A nanobody against a Fibrobacter DUF5348 protein

The target was a DUF5348 domain-containing protein from Fibrobacter sp., possibly a single domain of it: MEWKIEVETNCGYRINGYPLRFRIGERCLEILEIEDRWFSKGFCYFKVFTDNAKHYILKRSADTGIWSAWEVRVNS

The starting nanobody, numbered sequentially like the target, was: QVQLQESGGGLVQAGGSLRLSCAASGSIYSIGMAGWYRQAPGKQRELVAHSFDDDDIEYADSVKGRFTISRDNAKNTVYLQMNSLKPEDTAVYYCNAVVFMGDGTLDEYWGQGTQVTVSS

The two are predicted to dock like this:
Amino acid sequence: MEWKIEVETNCGYRINGYPLRFRIGERCLEILEIEDRWFSKGFCYFKVFTDNAKHYILKRSADTGIWSAWEVRVNS
Amino acid sequence: QVQLQESGGGLVQAGGSLRLSCAASGSIYSIGMAGWYRQAPGKQRELVAHSFDDDDIEYADSVKGRFTISRDNAKNTVYLQMNSLKPEDTAVYYCNAVVFMGDGTLDEYWGQGTQVTVSS
Repeated sequence: MEWKIEVETNCGYRINGYPLRFRIGERCLEILEIEDRWFSKGFCYFKVFTDNAKHYILKRSADTGIWSAWEVRVNS
Repeated sequence: QVQLQESGGGLVQAGGSLRLSCAASGSIYSIGMAGWYRQAPGKQRELVAHSFDDDDIEYADSVKGRFTISRDNAKNTVYLQMNSLKPEDTAVYYCNAVVFMGDGTLDEYWGQGTQVTVSS
């Protein structure tokens, strides 16, 4: 399930900032650890562990600045 | 019950080529994100190549122009073509994938690893 999300970063409006927290609907999630990150020409991706003990992939479009999230189950 | 199985590793002379395969077995609908990582003795695991949801690809600087990640979605398999191999490429190579399970969930798996040894 893909969510469109709002993300607060350490750099405000800078394109290469790291995510600190994000919101899915009314639920705000603090990022406790960035477990991995990947950068392509068009997108930045972050695998994160959050304060609700879940893992997410966060994706930011370089063109639009829009962020998306998917919950990922690990060690299934 | 999903497993990732790497194959294609082995011993090769410097300048040679190898092709690694990572086949996802079990009940999945498709591979989403997938990548190859490597770990040499005494070093941290590092990204080698990554293929994203929309076919965006990232390579580590040390392998650009020599390695190519690709996938065959019909076979649920990810490949790493390694050309112009150097002794510095010697490592255990691991496949990682985030897969769609068909019930709306995403699951992450790691392979067991395959040894690549490049002799001078």

All structures and binding effects described here came from prediction, not from measurement.

The first step introduced G32F and M33R into CDR1, and the modelled interface improved greatly. Binder Gly32 had made no stable contact, whereas Phe32 rested against target Ile57 and Trp70. Binder Met33 had lain against target Trp38, Tyr45 and Ile57; Arg33 kept Trp38 and formed a salt bridge with Asp36. The pose shifted, bringing binder Asp53 to target Lys41 and binder Phe100 to target Trp70. Covering hydrophobic surface and pairing charges could both have helped. This design became the running best.

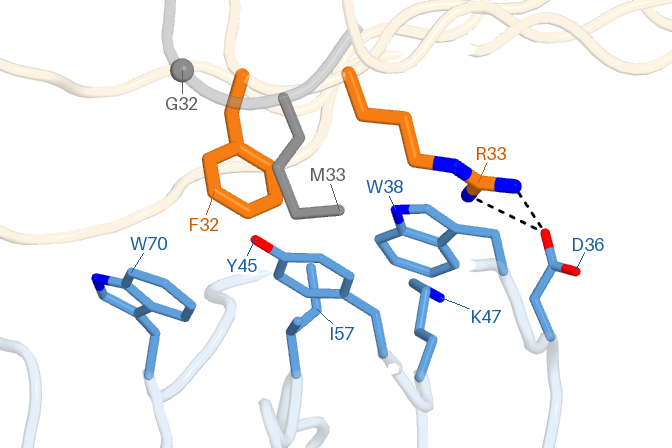
G32F and M33R, with old side chains in gray, new ones in orange and target residues, including Asp36, Trp38, Ile57 and Trp70, in blue. Dashes in these pictures mark polar contacts in a single prediction; the text follows the consensus of the predictions, so the two can differ.

The second step, L106S with D107E in CDR3, was predicted to diminish binding sharply. Binder Leu106 had nestled against target Trp70 and Val72, and serine replaced that nonpolar contact with hydrogen bonds to Trp70 and the Glu71 backbone. Binder Glu107 reached target Asn75 but lacked the salt bridge that Asp107 had made with Arg73. The new hydrogen bonds apparently could not repay these losses, and the pair was dropped.

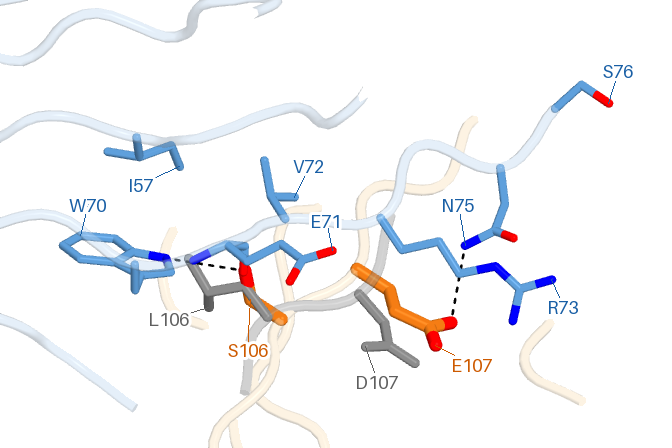
L106S and D107E near target Trp70, Glu71, Val72, Arg73 and Asn75.

Next, R33M in CDR1 and D53Y in CDR2 left the score essentially unchanged. The binder gave up its salt bridges to target Asp36 and Lys41. In exchange, its Met33 touched target Trp38 and Tyr45, its Tyr53 hydrogen-bonded to Lys59, and its Tyr37 and His50 gained hydrogen bonds. Those salt bridges therefore seemed replaceable, although the running best stayed as it was.

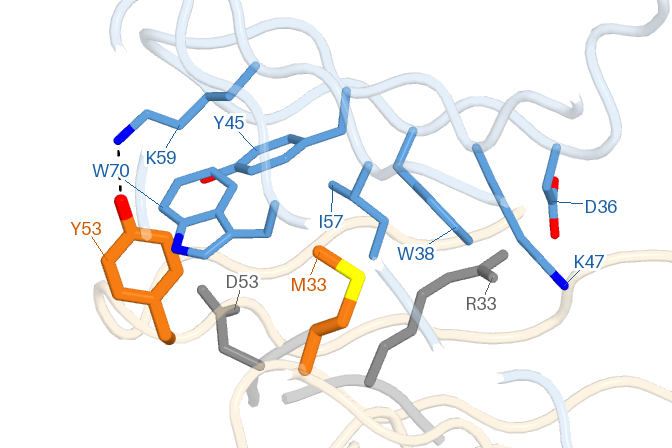
R33M and D53Y with target Asp36, Trp38, Tyr45 and Lys59.

With E58R in CDR2 and T105Y in CDR3, the modelled interaction got stronger. Binder Glu58 had held no lasting contact, while Arg58 formed a salt bridge with target Asp36 and a hydrogen bond to the Arg37 backbone. Binder Tyr105 spread across target Glu71 as well as Arg73, which threonine had already touched, and binder Leu106 now reached target Ile57. Either the better charge match or the broader ring may have been responsible. Both mutations were carried forward.

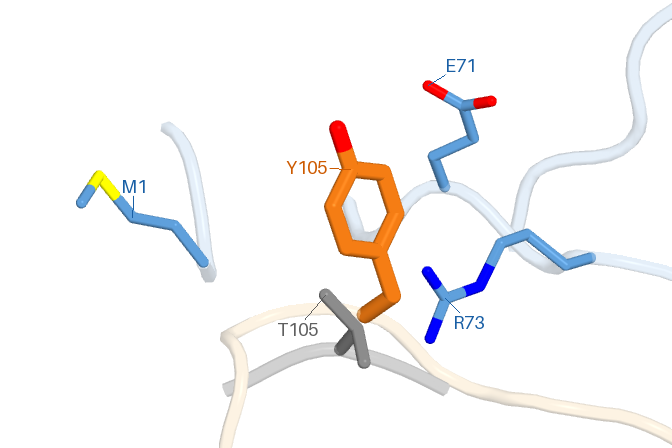
T105Y beside target Met1, Glu71 and Arg73.

The design bearing H50I in CDR2 and L106G in CDR3 was far inferior by the score. Binder His50 had leaned on target Trp38, a contact isoleucine did not sustain. Binder Gly106 preserved the backbone hydrogen bonds to target Glu71 and Arg73 but had no side chain to cover Ile57, Trp70 and Val72. Backbone pairing probably needed that nonpolar support, though the loss at Trp38 may also have mattered. Neither mutation was kept.

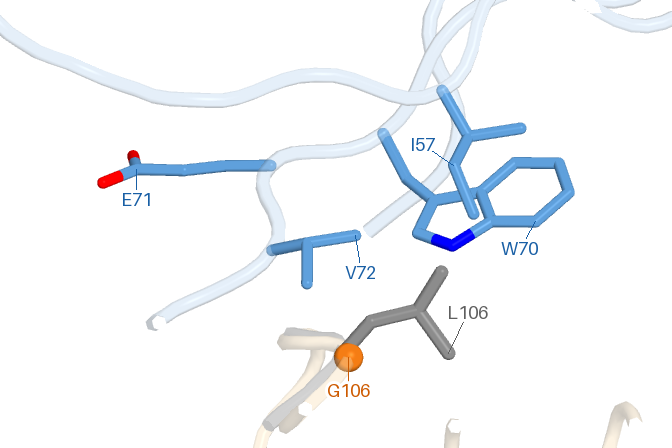
L106G facing target Ile57, Trp70, Glu71 and Val72.

The sixth step combined R33Y and R58Y, and the modelled interface deteriorated badly. Both binder arginines had formed salt bridges with target Asp36. Tyr33 still hydrogen-bonded to it and touched Trp38 and Lys47, but Tyr58 found no regular partner. Binder Glu108 also came near the like-charged target Glu35, and CDR3 lost backbone hydrogen bonds to target Glu71 and Asn75. Leaving Asp36 without either positive partner was a plausible cause, and the arginines stayed.

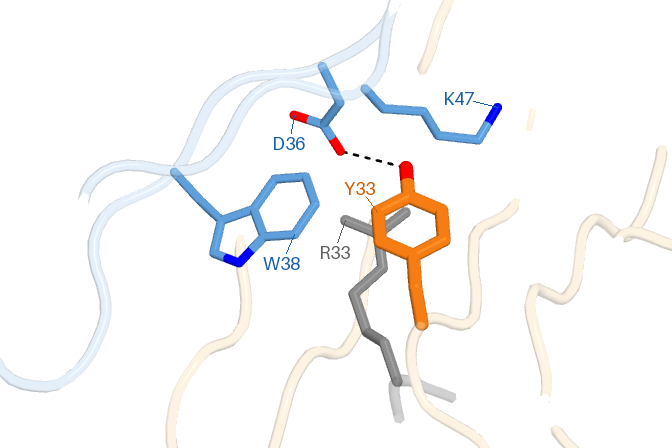
R33Y among target Asp36, Trp38 and Lys47.

Together, D53I and R58E in CDR2 and V98F in CDR3 made no appreciable difference to predicted binding. The first two removed salt bridges to target Lys41 and Asp36. Binder Phe98, however, reached target Lys47, Ile57 and Val72, where valine had only grazed Ile57, while binder Leu106 lost Val72. The larger ring may have offset the missing charge pairs. The running best was retained.

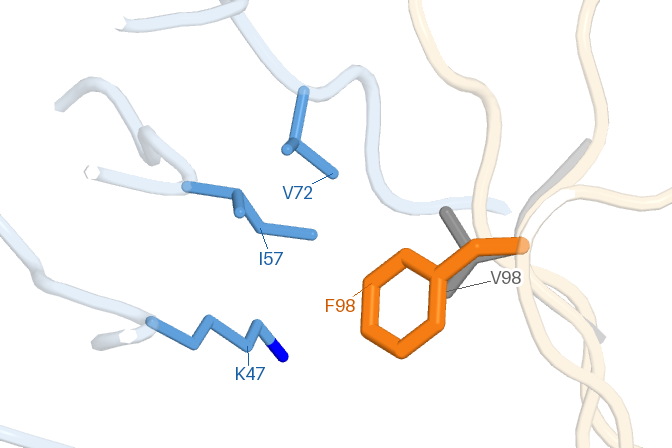
V98F against target Lys47, Ile57 and Val72.

F52W in CDR2 and Y109G in CDR3 made the modelled interaction much weaker. Binder Phe52 had spanned target Trp38, Ser40 and Tyr45, but the bulkier tryptophan met only Trp38. Glycine all but abandoned the contact between binder Tyr109 and target Asn75, and binder Asp107 lost its hydrogen bond there. A poor fit at 52 or a looser loop at 109 could explain the result, and both were discarded.

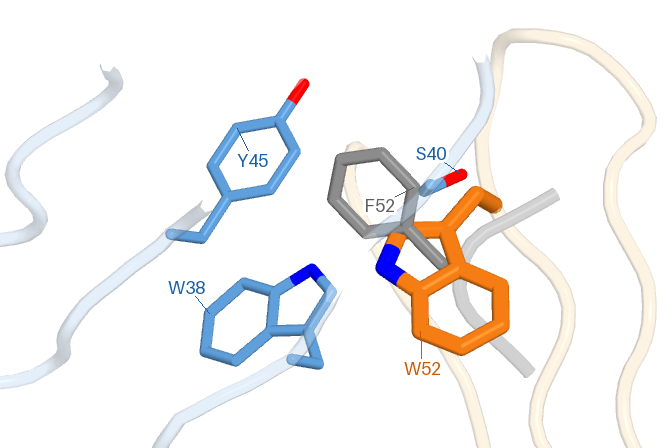
F52W near target Trp38, Ser40 and Tyr45.

After I28F in CDR1 and D56S in CDR2, the score stayed about level. Neither isoleucine nor phenylalanine at binder position 28 engaged the target consistently. Binder Ser56 hydrogen-bonded to target Ser40 as aspartate had, suggesting that this contact needed no charge. Nearby, binder Asp54 gained hydrogen bonds while binder Phe52 lost some contact. The pair was not adopted.

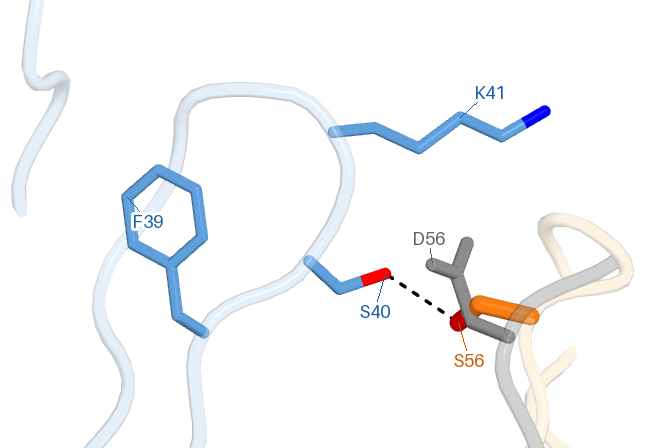
D56S beside target Phe39, Ser40 and Lys41.

The tenth step made D53W in CDR2 with D103N and Y105R in CDR3, which were predicted to diminish binding greatly. Binder Asp53 and Asp103 had formed salt bridges with target Lys41 and Arg73, respectively, and their replacements only brushed the target. Binder Arg105 still lay along target Glu71 and Arg73, but put a positive charge close to the latter. Since Asp53 had been replaced before without net cost, the poorer charge match around Arg73 was the likelier cause. All three were rejected.

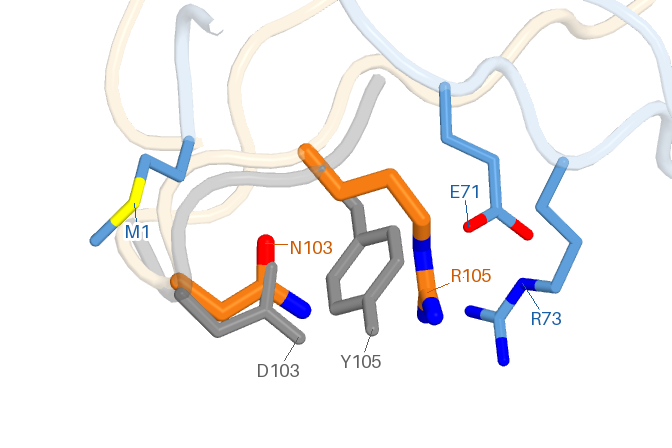
Y105R and D103N near target Met1, Glu71 and Arg73.

F32L with D53Y proved far inferior by the score. Binder Phe32 had covered target Tyr45, Ile57 and Trp70, whereas leucine scarcely reached Ile57. Binder Tyr53 gave up the salt bridge to target Lys41 and gained nothing stable. Because D53Y had been tolerated alongside R33M, the missing ring at 32 was the stronger suspect. The running best stood.

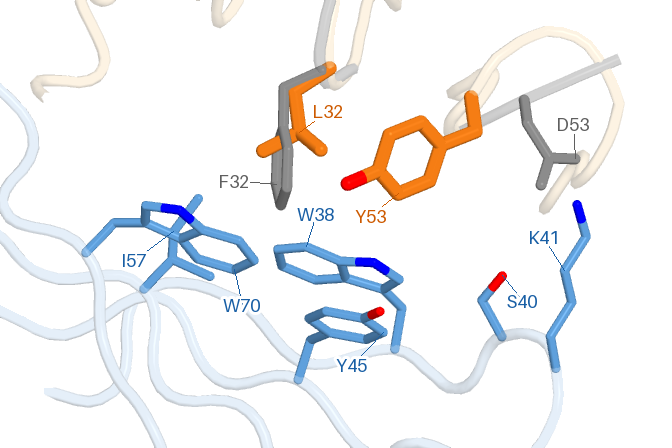
F32L and D53Y with target Lys41, Tyr45, Ile57 and Trp70.

Two CDR3 mutations, F100M and Y109H, left the modelled interaction about as strong as before. Binder Met100 took over from phenylalanine against target Trp70, and binder His109 from tyrosine against target Asn75. Both sites seemed to accept another sizeable side chain that preserved the contact, but neither mutation was carried forward.

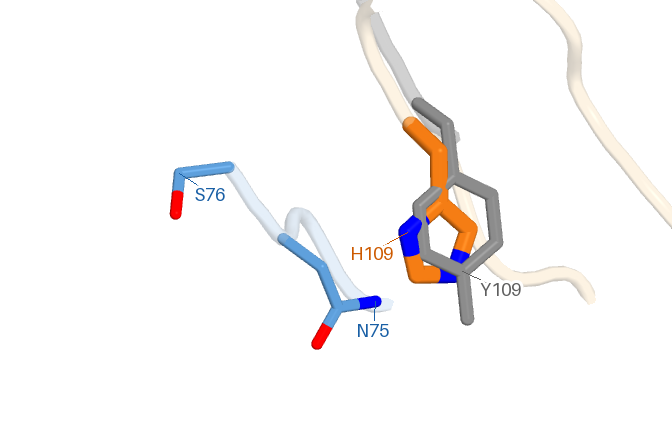
Y109H next to target Asn75 and Ser76.

The thirteenth step, F52L and D56S in CDR2 with E108L in CDR3, was predicted to boost binding. Binder Leu52 kept target Trp38 and Ser40 but released Tyr45, and binder Ser56 hydrogen-bonded to the target's Lys41 backbone. Binder Leu108 traded glutamate's salt bridge with target Lys47 for nonpolar contact with Lys47 and Val74, preserving the backbone bonds to Arg73 and Asn75. Binder Tyr37 and Asp54 gained hydrogen bonds to target Asp36 and Ser40, respectively. Lysine's long hydrocarbon stem may suit a leucine neighbor, though no mutation was isolated. This became the running best.

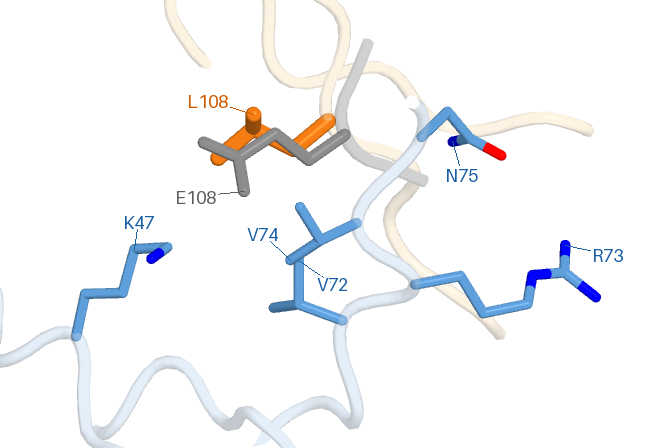
E108L against target Lys47, Arg73, Val74 and Asn75.

With the conservative pair R33K and L106V, the modelled interface deteriorated severely. Binder Lys33 reproduced arginine's contacts with target Asp36 and Trp38. The shorter Val106, however, retained target Trp70 while losing Ile57 and Val72, and binder Phe32 slipped off Ile57 and Trp70. Leucine's reach thus appeared important to this hydrophobic cluster, and the pair was set aside.

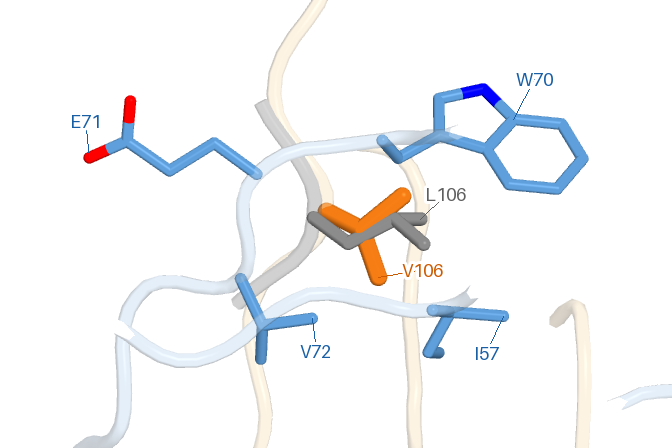
L106V with target Ile57, Trp70, Glu71 and Val72.

The modelled interaction also got much weaker with R33D and L108E. Binder Asp33 lost the salt bridge to target Asp36 and most contact with Trp38. Binder Glu108 regained its salt bridge with target Lys47 at the expense of Val74. Glutamate had served at 108 in earlier running bests, so an acid in place of Asp36's positive partner probably did more of the harm. Neither mutation was retained.

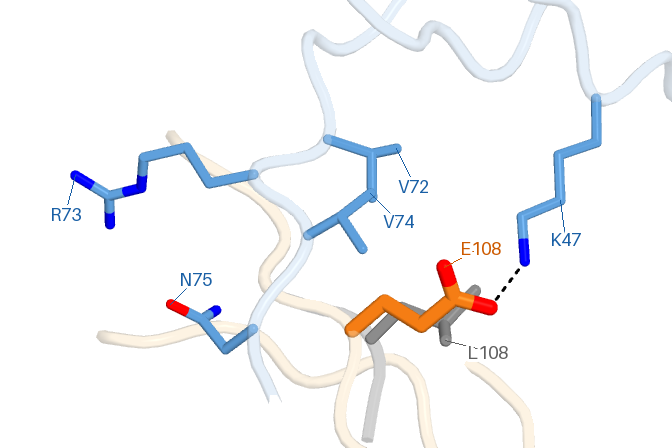
L108E beside target Lys47, Arg73, Val74 and Asn75.

The sixteenth step paired F32L with D107A and was predicted to diminish binding substantially. Binder Leu32 settled against target Trp38 and Tyr45, leaving Ile57 and Trp70. Alanine removed both the salt bridge from binder Asp107 to target Arg73 and its hydrogen bond to Asn75. Either loss could have been costly, and the running best was unchanged.

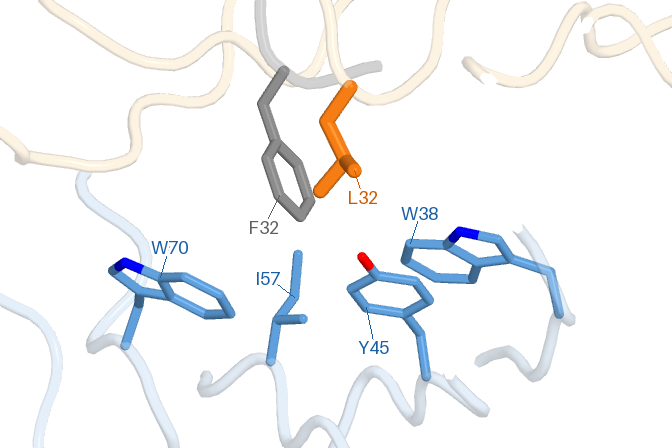
F32L among target Trp38, Tyr45, Ile57 and Trp70.

F32Y with Y105F gave a design far inferior by the score, and it was dropped. Its placement on the target was too uncertain for contacts to explain why. One mutation added a hydroxyl to the binder ring that had faced target Tyr45, Ile57 and Trp70; the other removed one from the ring beside target Glu71 and Arg73.

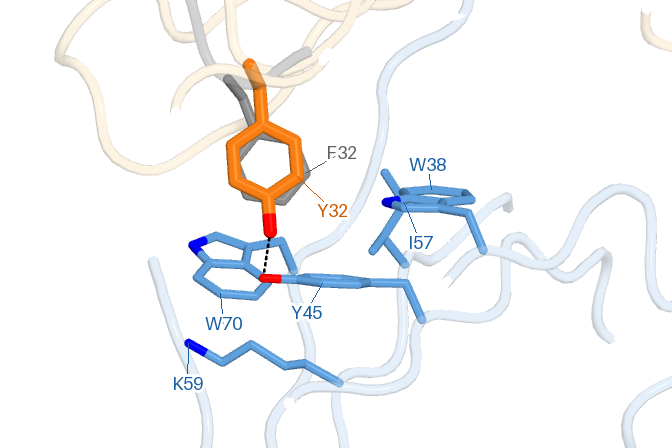
F32Y near target Trp38, Tyr45, Ile57 and Trp70.

Following L52I and F100Y, the modelled interface deteriorated markedly. Binder Ile52 still touched target Trp38 and Ser40, and binder Tyr100 still touched target Trp70. Hydrogen bonds from binder Tyr37, Asp54 and Ser56 disappeared, although Ser56 found another with target Ser40. These shifts did not clearly account for so large a decline, and the mutations were not kept.

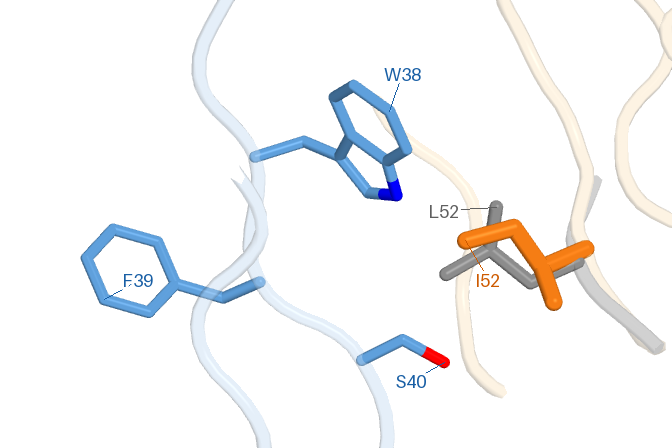
L52I beside target Trp38, Phe39 and Ser40.

The best design overall came from the thirteenth step and carried G32F, M33R, F52L, D56S, E58R, T105Y and E108L. It was far superior to the start by the score, with a confidently predicted interface: QVQLQESGGGLVQAGGSLRLSCAASGSIYSIFRAGWYRQAPGKQRELVAHSLDDDSIRYADSVKGRFTISRDNAKNTVYLQMNSLKPEDTAVYYCNAVVFMGDGYLDLYWGQGTQVTVSS

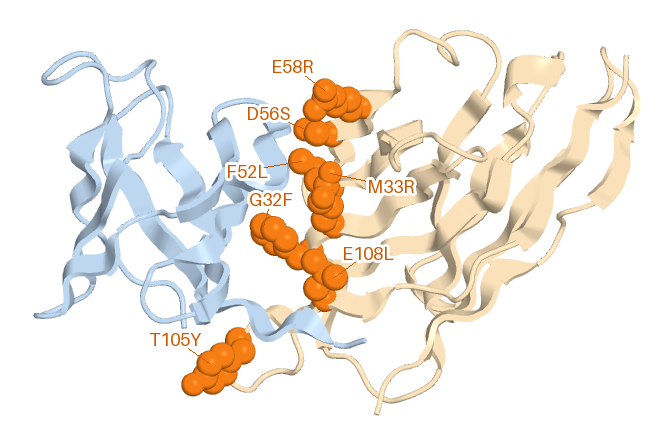
The whole final complex, with the target in pale blue, the binder in pale orange and side chains that differ from the start as orange spheres.

On this target, the predictions favored covering the hydrophobic patch of Tyr45, Ile57, Trp70 and Val72 with binder Phe32 and Leu106, supported by Phe100. They also favored CDR3 backbone pairing with target Glu71, Arg73 and Asn75, with binder Asp103 and Asp107 countering Arg73, Tyr105 lying across Glu71 and Arg73, and Leu108 against Lys47 and Val74. Around target Asp36 and Trp38, the preferred binder residues were Arg33, His50 and Leu52, while small polar residues at 54 and 56 suited target Ser40 and Lys41. Binder Arg58 was retained but had no steady contact in the final model, and positions 28 and 53 appeared tolerant.

Since mutations always came in groups, the cautions remained inferences. The predictions disfavored smaller side chains at binder positions 32 and 106, an acid at 33, removal of both arginines near target Asp36, and lost acids or added positive charge around target Arg73. Even near matches at 32, 52 and 106 appeared in much poorer designs, suggesting that shape mattered there as well as hydrophobicity.